# Mutational analysis of an antibody Fv against a Bacillaceae receiver domain

The starting design was an antibody Fv modelled against a cyclic-phosphate processing receiver domain-containing protein from Bacillaceae. Every structure was computer-generated, and effects on binding were predicted from those models, not measured.

Target: MEKISVFLDDIREAPDGYVLAETMDECLNLLKNFEIEHLSLDHDLLNNTRNGTMLVEIMVSEKLFANRITIHSANSVRLRECTIP

Starting design: VH: EVQLQESGPSLVKPSQTLSLTCSVTGDSVTNDYWSWIRKFPGNKLEYMGYISSSGSTDYHPSLKSRISITRDTSKNQYYLQLNSVTTEDTATYYCASRRSGVWGAGTTVTVSS VL: DIVLTQSPATLSVTPGDSVSLSCRASQSIGKNLHWYQQKSHESPRLLIKYARYRASGIPSRFSGSGSGTDFTLSINSVETEDFGMYFCQQNSQELNTFGGGTKLEIK

Modelled complex:
């Protein structure tokens, strides 16, 4: 149980077994301090903020990896999964 | 499994520079935030600073004028350098992986004439 | 600077007792609070991360709770191997700080 799973969402509650991050800064802090099993990112937060691209750029430059990365939607539309090696 | 091992002198004279090495196995020194932490007599812990995956550093404000944390990626090691030591720097020094939460066994350094 | 205040400084208990250790932060740190155990002549061992998640290999009698400024480590039915020092640590800022510790000792 050393790895955690993170759910980045400013509106919804995290699923059972996930740590909620409500902001990009909270998400980044978790990535800097824990090994991550699953990182689930809110589609709208990534696309509707100036910092969405910055989060991914920092993750790459600082090697802040998760075993699995997915994008989730606030509403009815299914999202594609992303995997980072 | 990540493992860390501190090495360096056990005795340093006042005004000299304390130099310690952390040898990392089971992970690359470029893949985490690598910390130096010390425990004083009386069991007080102090976070001294870190070197990140990209090589960026940050230091405790009280130490900024005399601390340096560096690394050698080819040896998979990172280092503590603490200048102008006094007897108040007597402590057990630990290296630690921030993201994995693993610590070295610690090395006790005494500053004495 | 974020100051972590641990209380009590010493807890004297009999094996089988249940105990709670307190850590209070000088300002809100959200859930960025971790608990370590350190026995004599050993390095610190991570017990609880992010206020409530047990680290690998930590028995279920250890649990953590709290957010913001008030945090608790609970040990349900203390065992003889549990005696030692307990530290809280925060990482809500780039530089971490530690609490002063609570000593858990046999009564």
């Amino acid at each position: 149980m050393e790895k955690i799973s993170v759910f980045l969402d400013d509106i919804r509650e995290a699923p059972d077994g996930y740590v909620l991050a409500e902001t990009m800064d909270e998400c980044l802090n978790l990535l800097k301090n824990f090994e991550i099993e699953h990182l689930s990112l809110d589609h709208d937060l990534l696309n509707n903020t100036r910092n969405g691209t910055m989060l991914v750029e920092i993750m790459v430059s600082e090697k802040l990896f998760a075993n699995r990365i997915t994008i989730h939607s606030a509403n009815s539309v299914r999202l594609r999964e992303c995997t980072i090696p | 499994e990540v493992q860390l091992q501190e090495s360096g002198p056990s005795l340093v004279k006042p005004s000299q520079t304390l130099s310690l090495t952390c040898s990392v196995t089971g992970d690359s020194v470029t893949n985490d935030y690598w910390s130096w932490i010390r425990k004083f007599p009386g069991n007080k812990l102090e976070y001294m600073g870190y070197i990140s995956s990209s090589g960026s550093t940050d230091y405790h404000p009280s130490l900024k004028s005399r601390i340096s944390i560096t690394r050698d990626t080819s040896k998979n090691q990172y280092y503590l350098q603490l200048n102008s030591v006094t007897t108040e720097d007597t402590a057990t020094y630990y290296c630690a992986s921030r993201r994995s939460g693993v610590w070295g066994a610690g090395t006790t350094v005494t500053v004495s004439s | 600077d974020i100051v972590l205040t641990q209380s009590p400084a010493t807890l004297s208990v009999t094996p089988g007792d249940s105990v709670s250790l307190s850590c209070r932060a000088s300002q809100s740190i959200g859930k960025n609070l971790h608990w370590y155990q350190q026995k004599s002549h050993e390095s610190p061992r991570l017990l609880i991360k992010y206020a409530r998640y047990r680290a690998s290999g930590i028995p279920s009698r250890f649990s953590g709770s709290g957010s913001g400024t008030d945090f608790t480590l609970s040990i349900n039915s203390v065992e003889t191997e549990d005696f030692g020092m307990y530290f809280c640590q925060q990482n809500s800022q780039e530089l971490n700080t530690f609490g002063g510790g609570t000593k858990l000792e046999i009564k």

Heavy-chain and light-chain residues carry the prefixes H: and L: and are numbered sequentially along each chain; target residues have no prefix.

The Fv sat over the target's Asn29–Asn33 helix and the following loop, where H:Arg99 hydrogen-bonded to the backbone and L:Glu94 formed a salt bridge with Lys32. On one side, CDR-H1 and CDR-H2 met Lys63 and Glu62. On the other, CDR-L2 and L:Lys49 covered Glu2, Ile4, Val19, Leu30 and Phe34. Each step was compared with the parent, the best design up to that point.

## H:Ser53Asp

H:Ser53, in CDR-H2, lay against Glu62 and hydrogen-bonded to its backbone. Aspartate was predicted to be strongly deleterious and was discarded. No reliable pose emerged, but repulsion between neighbouring carboxylates was a plausible cause.

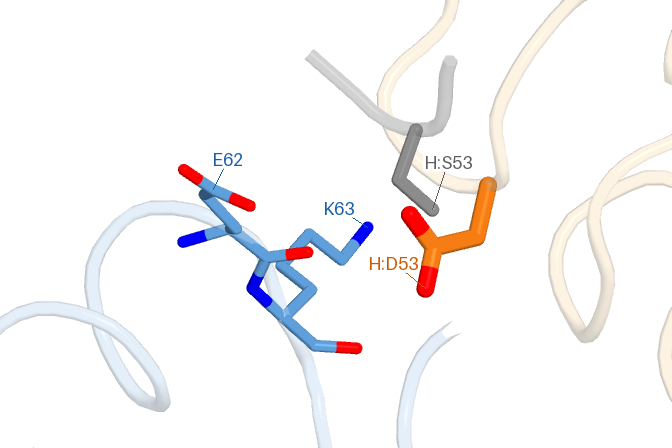
H:Ser53Asp near Glu62 and Lys63, with the old side chain gray, the new one orange and target residues blue. The close-ups each come from a single predicted structure, whose polar contacts are dashed; a bond that most other predictions lack is treated as absent in the text.

## L:Ser92Val

L:Ser92, in CDR-L3, only grazed Asn29. The valine variant scored above the parent and replaced it. Valine also grazed Asn29, while the H:Arg99–Leu64 contact and the L:Asn91–Asn33 hydrogen bond disappeared, so the contacts did not explain the gain.

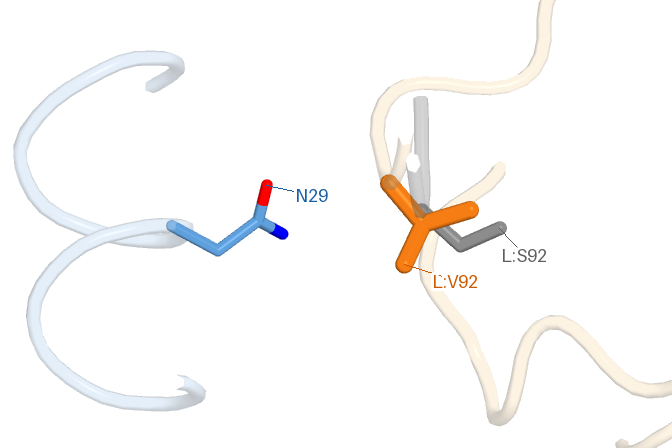
L:Ser92Val beside Asn29.

## L:Ser56Ile

L:Ser56, in CDR-L2, made marginal contact with Glu2. The mutant was predicted to bind worse and was dropped. Isoleucine packed against Met1, and L:Asn91 regained its bond to Asn33. Despite these additions, a bulky hydrophobic group may have suited the charged N-terminus poorly.

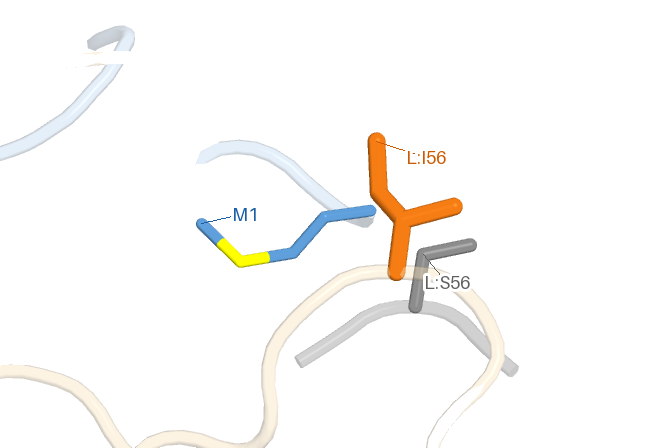
L:Ser56Ile beside Met1, with the old binder superimposed on the new pose.

## H:Ser52His and L:Asn91Gln

H:Ser52 hydrogen-bonded to Glu62. L:Asn91, in CDR-L3, rested on Asn33 and bonded through its backbone to Asn29 and Asn33. The pair scored far below the parent and was rejected. The model gave no dependable pose; either larger side chain could have crowded its site.

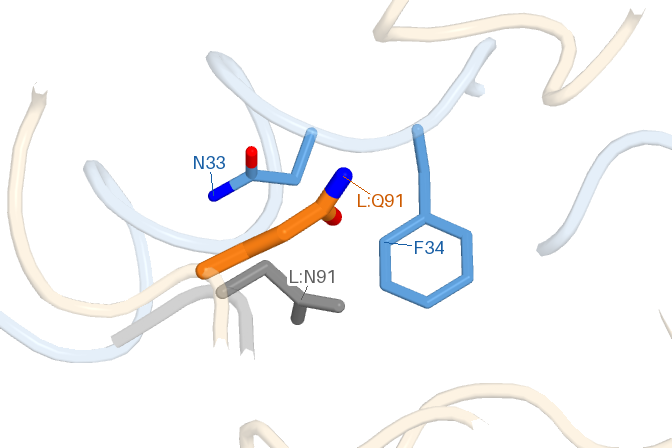
L:Asn91Gln near Asn33 and Phe34.

## H:Gly101His and L:Asn96His

H:Gly101, in CDR-H3, had no stable target contact, and L:Asn96, in CDR-L3, just reached Asn33. Together the mutations were predicted to be beneficial, and both were carried forward. H:His101 hydrogen-bonded to the Asn33 backbone, and L:His96 also bonded to Asn33. The imidazoles probably supplied polar reach that the shorter residues lacked, though neither was tested alone.

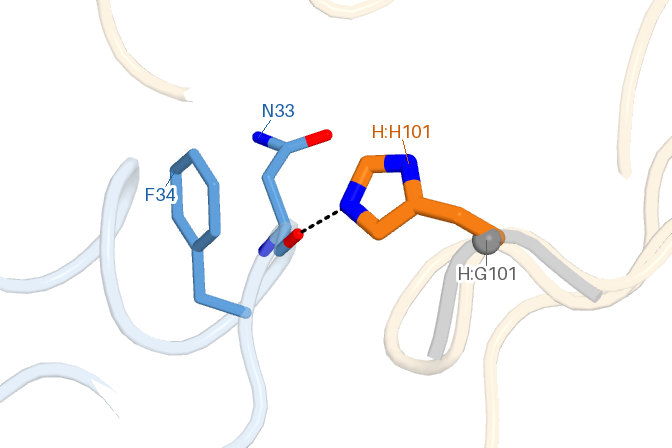
H:Gly101His near Asn33 and Phe34.

## H:Ser54Arg and L:Asn32Asp

H:Ser54 bonded to Glu62 through both backbone and side chain, and L:Asn32, in CDR-L1, bonded to Asn29. This variant scored below the parent and was set aside. H:Arg54 formed a salt bridge with Glu62 and L:Asp32 kept the Asn29 bond, but the backbones of H:53 and H:54 no longer bonded to Glu62. The salt bridge may have been a poor exchange for that close fit, although the aspartate could also have contributed.

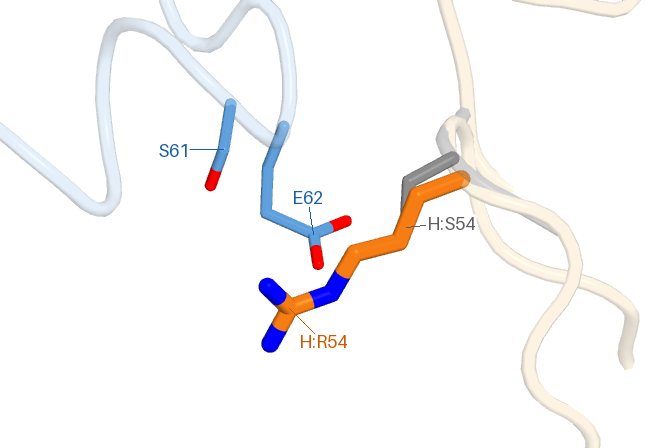
H:Ser54Arg near Ser61 and Glu62.

## L:Asn91Thr

L:Asn91 packed against Asn33, with its backbone bonded to Asn29. The threonine variant was predicted to bind better and became the parent. Threonine kept both contacts. H:Arg98 switched from packing to hydrogen bonding with Asn33 and the Lys32 backbone, while L:Asn32 lost its bond to Asn29. The compact side chain may have let H:Arg98 settle against the helix.

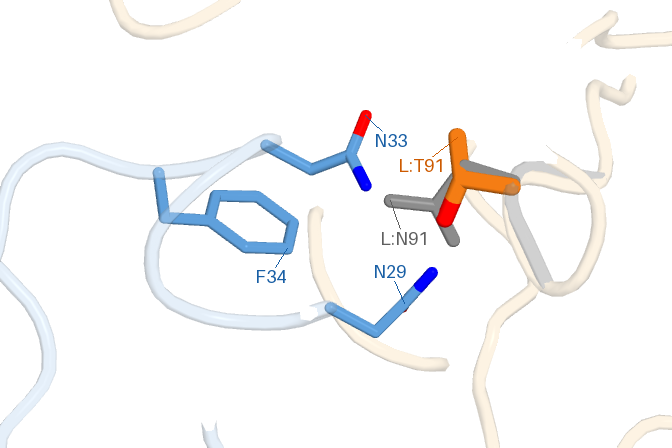
L:Asn91Thr near Asn29, Asn33 and Phe34.

## H:Thr30Leu and L:Thr91Asn

H:Thr30, in CDR-H1, hydrogen-bonded to Lys63, while L:Thr91 contacted Asn29 and Asn33. The combination was predicted to be deleterious, and the parent stood. Leucine, lacking a hydroxyl, only brushed Lys63. L:Asn91 kept the local contacts, but H:Arg98 lost its bond to the Lys32 backbone. Reversing the previous step probably explained part of the decline, leaving the cost of leucine uncertain.

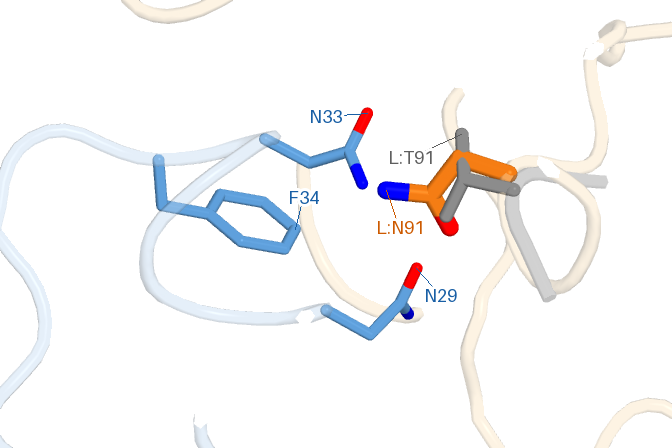
L:Thr91Asn near Asn29, Asn33 and Phe34.

## L:Tyr50His

L:Tyr50, in CDR-L2, lay against Val19 and Leu30. Histidine was predicted to be neutral and was not adopted. It packed against Ile4, Val19 and Phe34, suggesting that a smaller ring could cover this hydrophobic patch comparably.

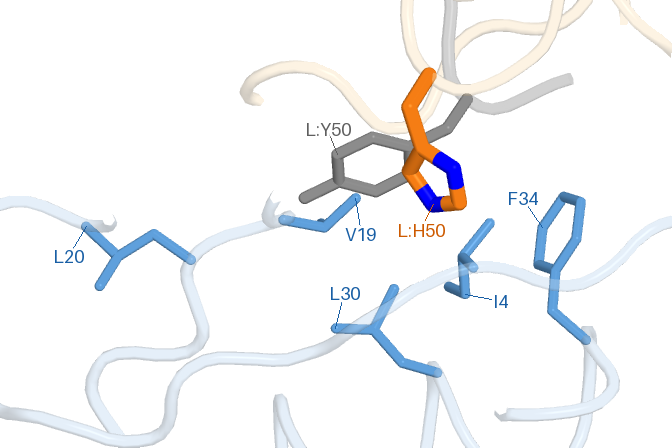
L:Tyr50His among Ile4, Val19, Leu20, Leu30 and Phe34.

## L:Tyr50His and L:Ser56Gly

The same mutation of L:Tyr50 was paired with glycine in place of L:Ser56, which by then rested on Met1. The variant scored about level with the parent, which was retained. L:His50 packed only against Val19, and L:Gly56 skimmed Met1 and Glu2. Since histidine alone had been neutral, the serine side chain appeared dispensable.

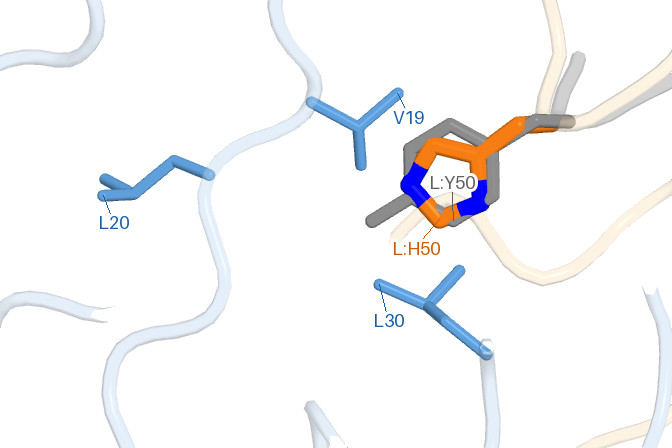
L:Tyr50His near Val19, Leu20 and Leu30.

## L:Ala55Ile

L:Ala55, in CDR-L2, lightly touched Met1. Isoleucine scored below the parent and was not kept. It made only slight contact with Glu2, and L:Ser56 came away from Met1. The added bulk may have displaced the N-terminus without providing useful packing.

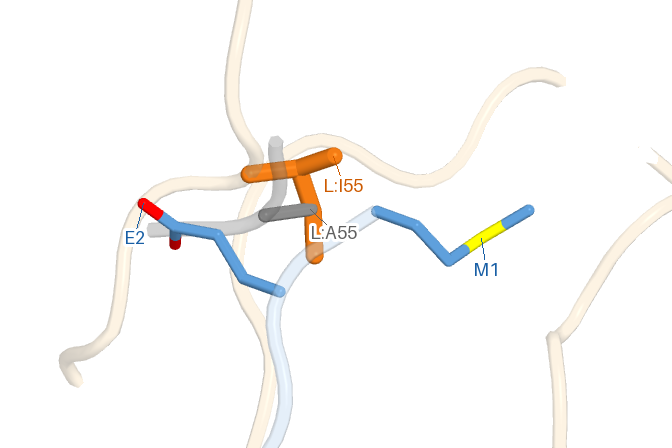
L:Ala55Ile near Met1 and Glu2.

## H:Arg99Lys and L:Tyr53Gly

H:Arg99, in CDR-H3, hydrogen-bonded to the backbones of Leu31, Phe34, Glu35 and Phe65 and packed against Phe34, Glu35 and Leu64. L:Tyr53, in CDR-L2, rested on Val19. The double mutant was predicted to bind much worse and was rejected. Lysine kept only the Phe34 packing and bonded instead to the Lys63 backbone, while glycine made no steady contact. An amine probably could not reproduce the guanidinium's spread of hydrogen bonds, but the missing tyrosine may also have mattered.

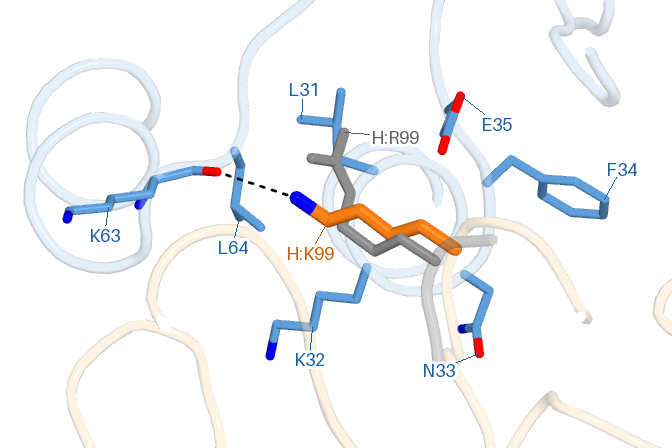
H:Arg99Lys near Leu31, Lys32, Asn33, Phe34, Glu35, Lys63 and Leu64.

## H:Ser52Asp and L:Ser56Met

H:Ser52 bonded to Glu62, and L:Ser56 lay on Met1. These mutations were jointly predicted to be deleterious and were discarded. H:Asp52 had no lasting target contact, the H:Ser53 backbone lost its bond to Glu62, and L:Met56 packed against Glu2. Charge repulsion at the first site and bulk at the second were both plausible causes.

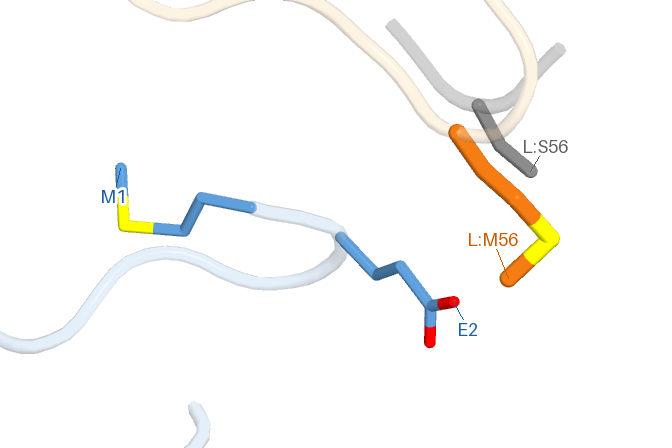
L:Ser56Met near Met1 and Glu2.

## L:Tyr53Ile

L:Tyr53 packed against Val19 on a target strand. Isoleucine was predicted to be neutral, so the parent was unchanged. It touched Ile4 and Val19 only lightly, implying that the aromatic ring was not essential.

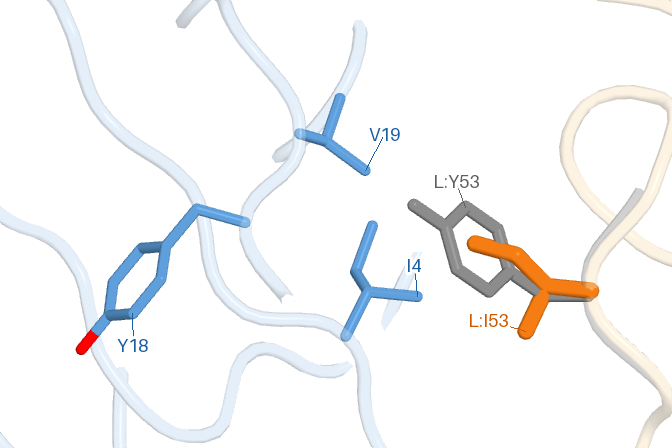
L:Tyr53Ile near Ile4, Tyr18 and Val19.

## L:Tyr53Lys and L:Thr91Ile

L:Tyr53 covered Val19, and L:Thr91 contacted Asn29 and Asn33. The variant scored far below the parent and was dropped. Lysine grazed Ile4 and Val19. Isoleucine kept the threonine's contacts and added Phe34, but H:Arg98 lost its bond to the Lys32 backbone. Charge beside the hydrophobic patch or crowding at L:91 could have been responsible.

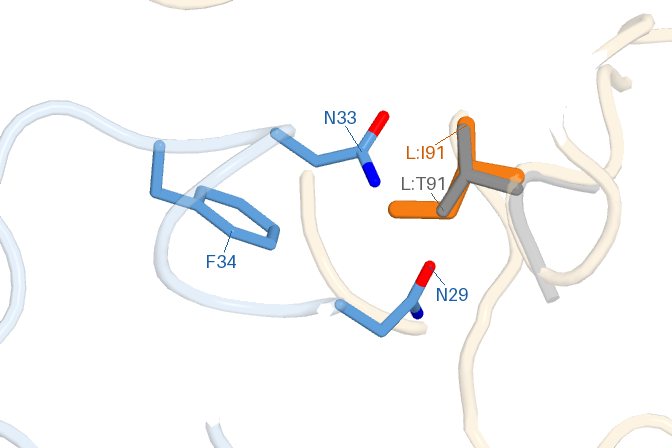
L:Thr91Ile near Asn29, Asn33 and Phe34.

## H:Asp32Asn

H:Asp32, in CDR-H1, had no persistent target contact. Asparagine scored about the same and was not carried forward. It approached Glu35, which gained a hydrogen bond from H:Ser100. L:Lys49 exchanged its bond to the Glu2 backbone for a salt bridge, and L:Ser56 left Met1. These shifts apparently balanced out.

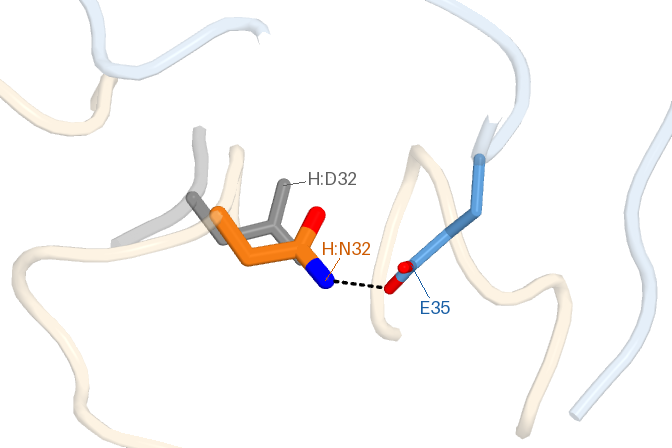
H:Asp32Asn beside Glu35.

## H:Asn31Lys and L:Tyr53Val

H:Asn31, in CDR-H1, hydrogen-bonded to Lys63, and L:Tyr53 lay against Val19. The pair was predicted to bind worse and was not adopted. H:Lys31 packed against Phe65, both CDR-H1 bonds to Lys63 were lost, and valine made no stable contact. Repulsion from Lys63 and valine's short reach may each have contributed.

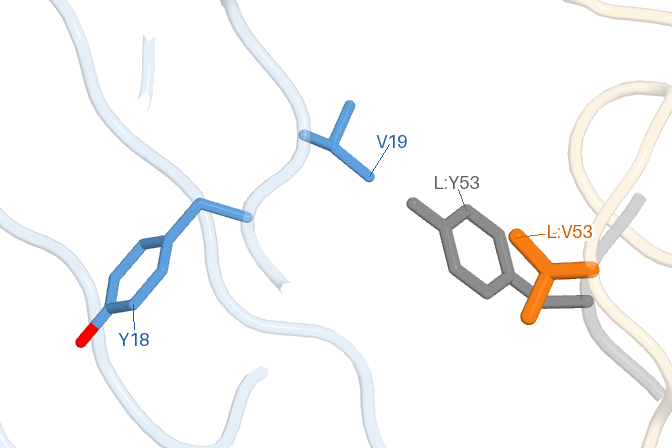
L:Tyr53Val near Tyr18 and Val19.

## Final design and target preferences

The best design combined H:Gly101His, L:Asn91Thr, L:Ser92Val and L:Asn96His. It was predicted to bind much better than the starting design, with a confidently modelled interface.

Final design: VH: EVQLQESGPSLVKPSQTLSLTCSVTGDSVTNDYWSWIRKFPGNKLEYMGYISSSGSTDYHPSLKSRISITRDTSKNQYYLQLNSVTTEDTATYYCASRRSHVWGAGTTVTVSS VL: DIVLTQSPATLSVTPGDSVSLSCRASQSIGKNLHWYQQKSHESPRLLIKYARYRASGIPSRFSGSGSGTDFTLSINSVETEDFGMYFCQQTVQELHTFGGGTKLEIK

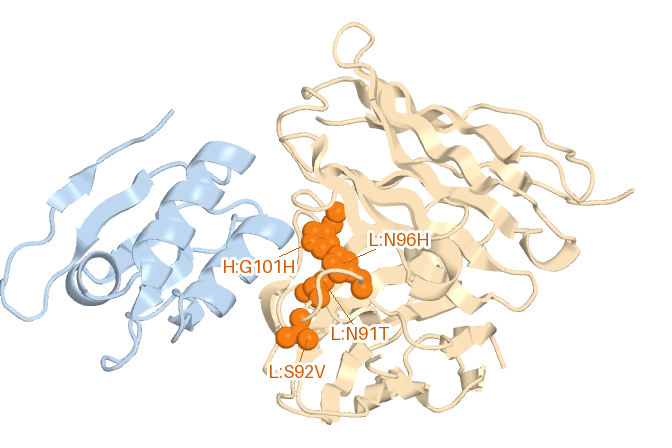
The final complex, with the target pale blue, the binder pale orange and mutated side chains as orange spheres.

The predictions favored hydrogen-bonding side chains around the end of the Asn29–Asn33 helix: arginine at H:98 and H:99, and the histidine pair at H:101 and L:96. Compact threonine was preferred at L:91, with valine beside it at L:92. L:Glu94 remained paired with Lys32 but was never varied.

At Glu62 and Lys63, the models favored small, uncharged polar residues, namely serines at H:52–54, H:Thr30 and H:Asn31. The hydrophobic patch around Val19 accepted tyrosine or histidine at L:50 and tyrosine or isoleucine at L:53.

The clearest features to avoid were an acid at H:53 and bulky hydrophobic residues at L:55 or L:56, each predicted to be deleterious alone. Larger or charged residues at H:52 and H:54, glutamine or isoleucine at L:91, lysine at H:31 or H:99, and glycine, lysine or valine at L:53 were also disfavored, although that evidence came only from paired mutations.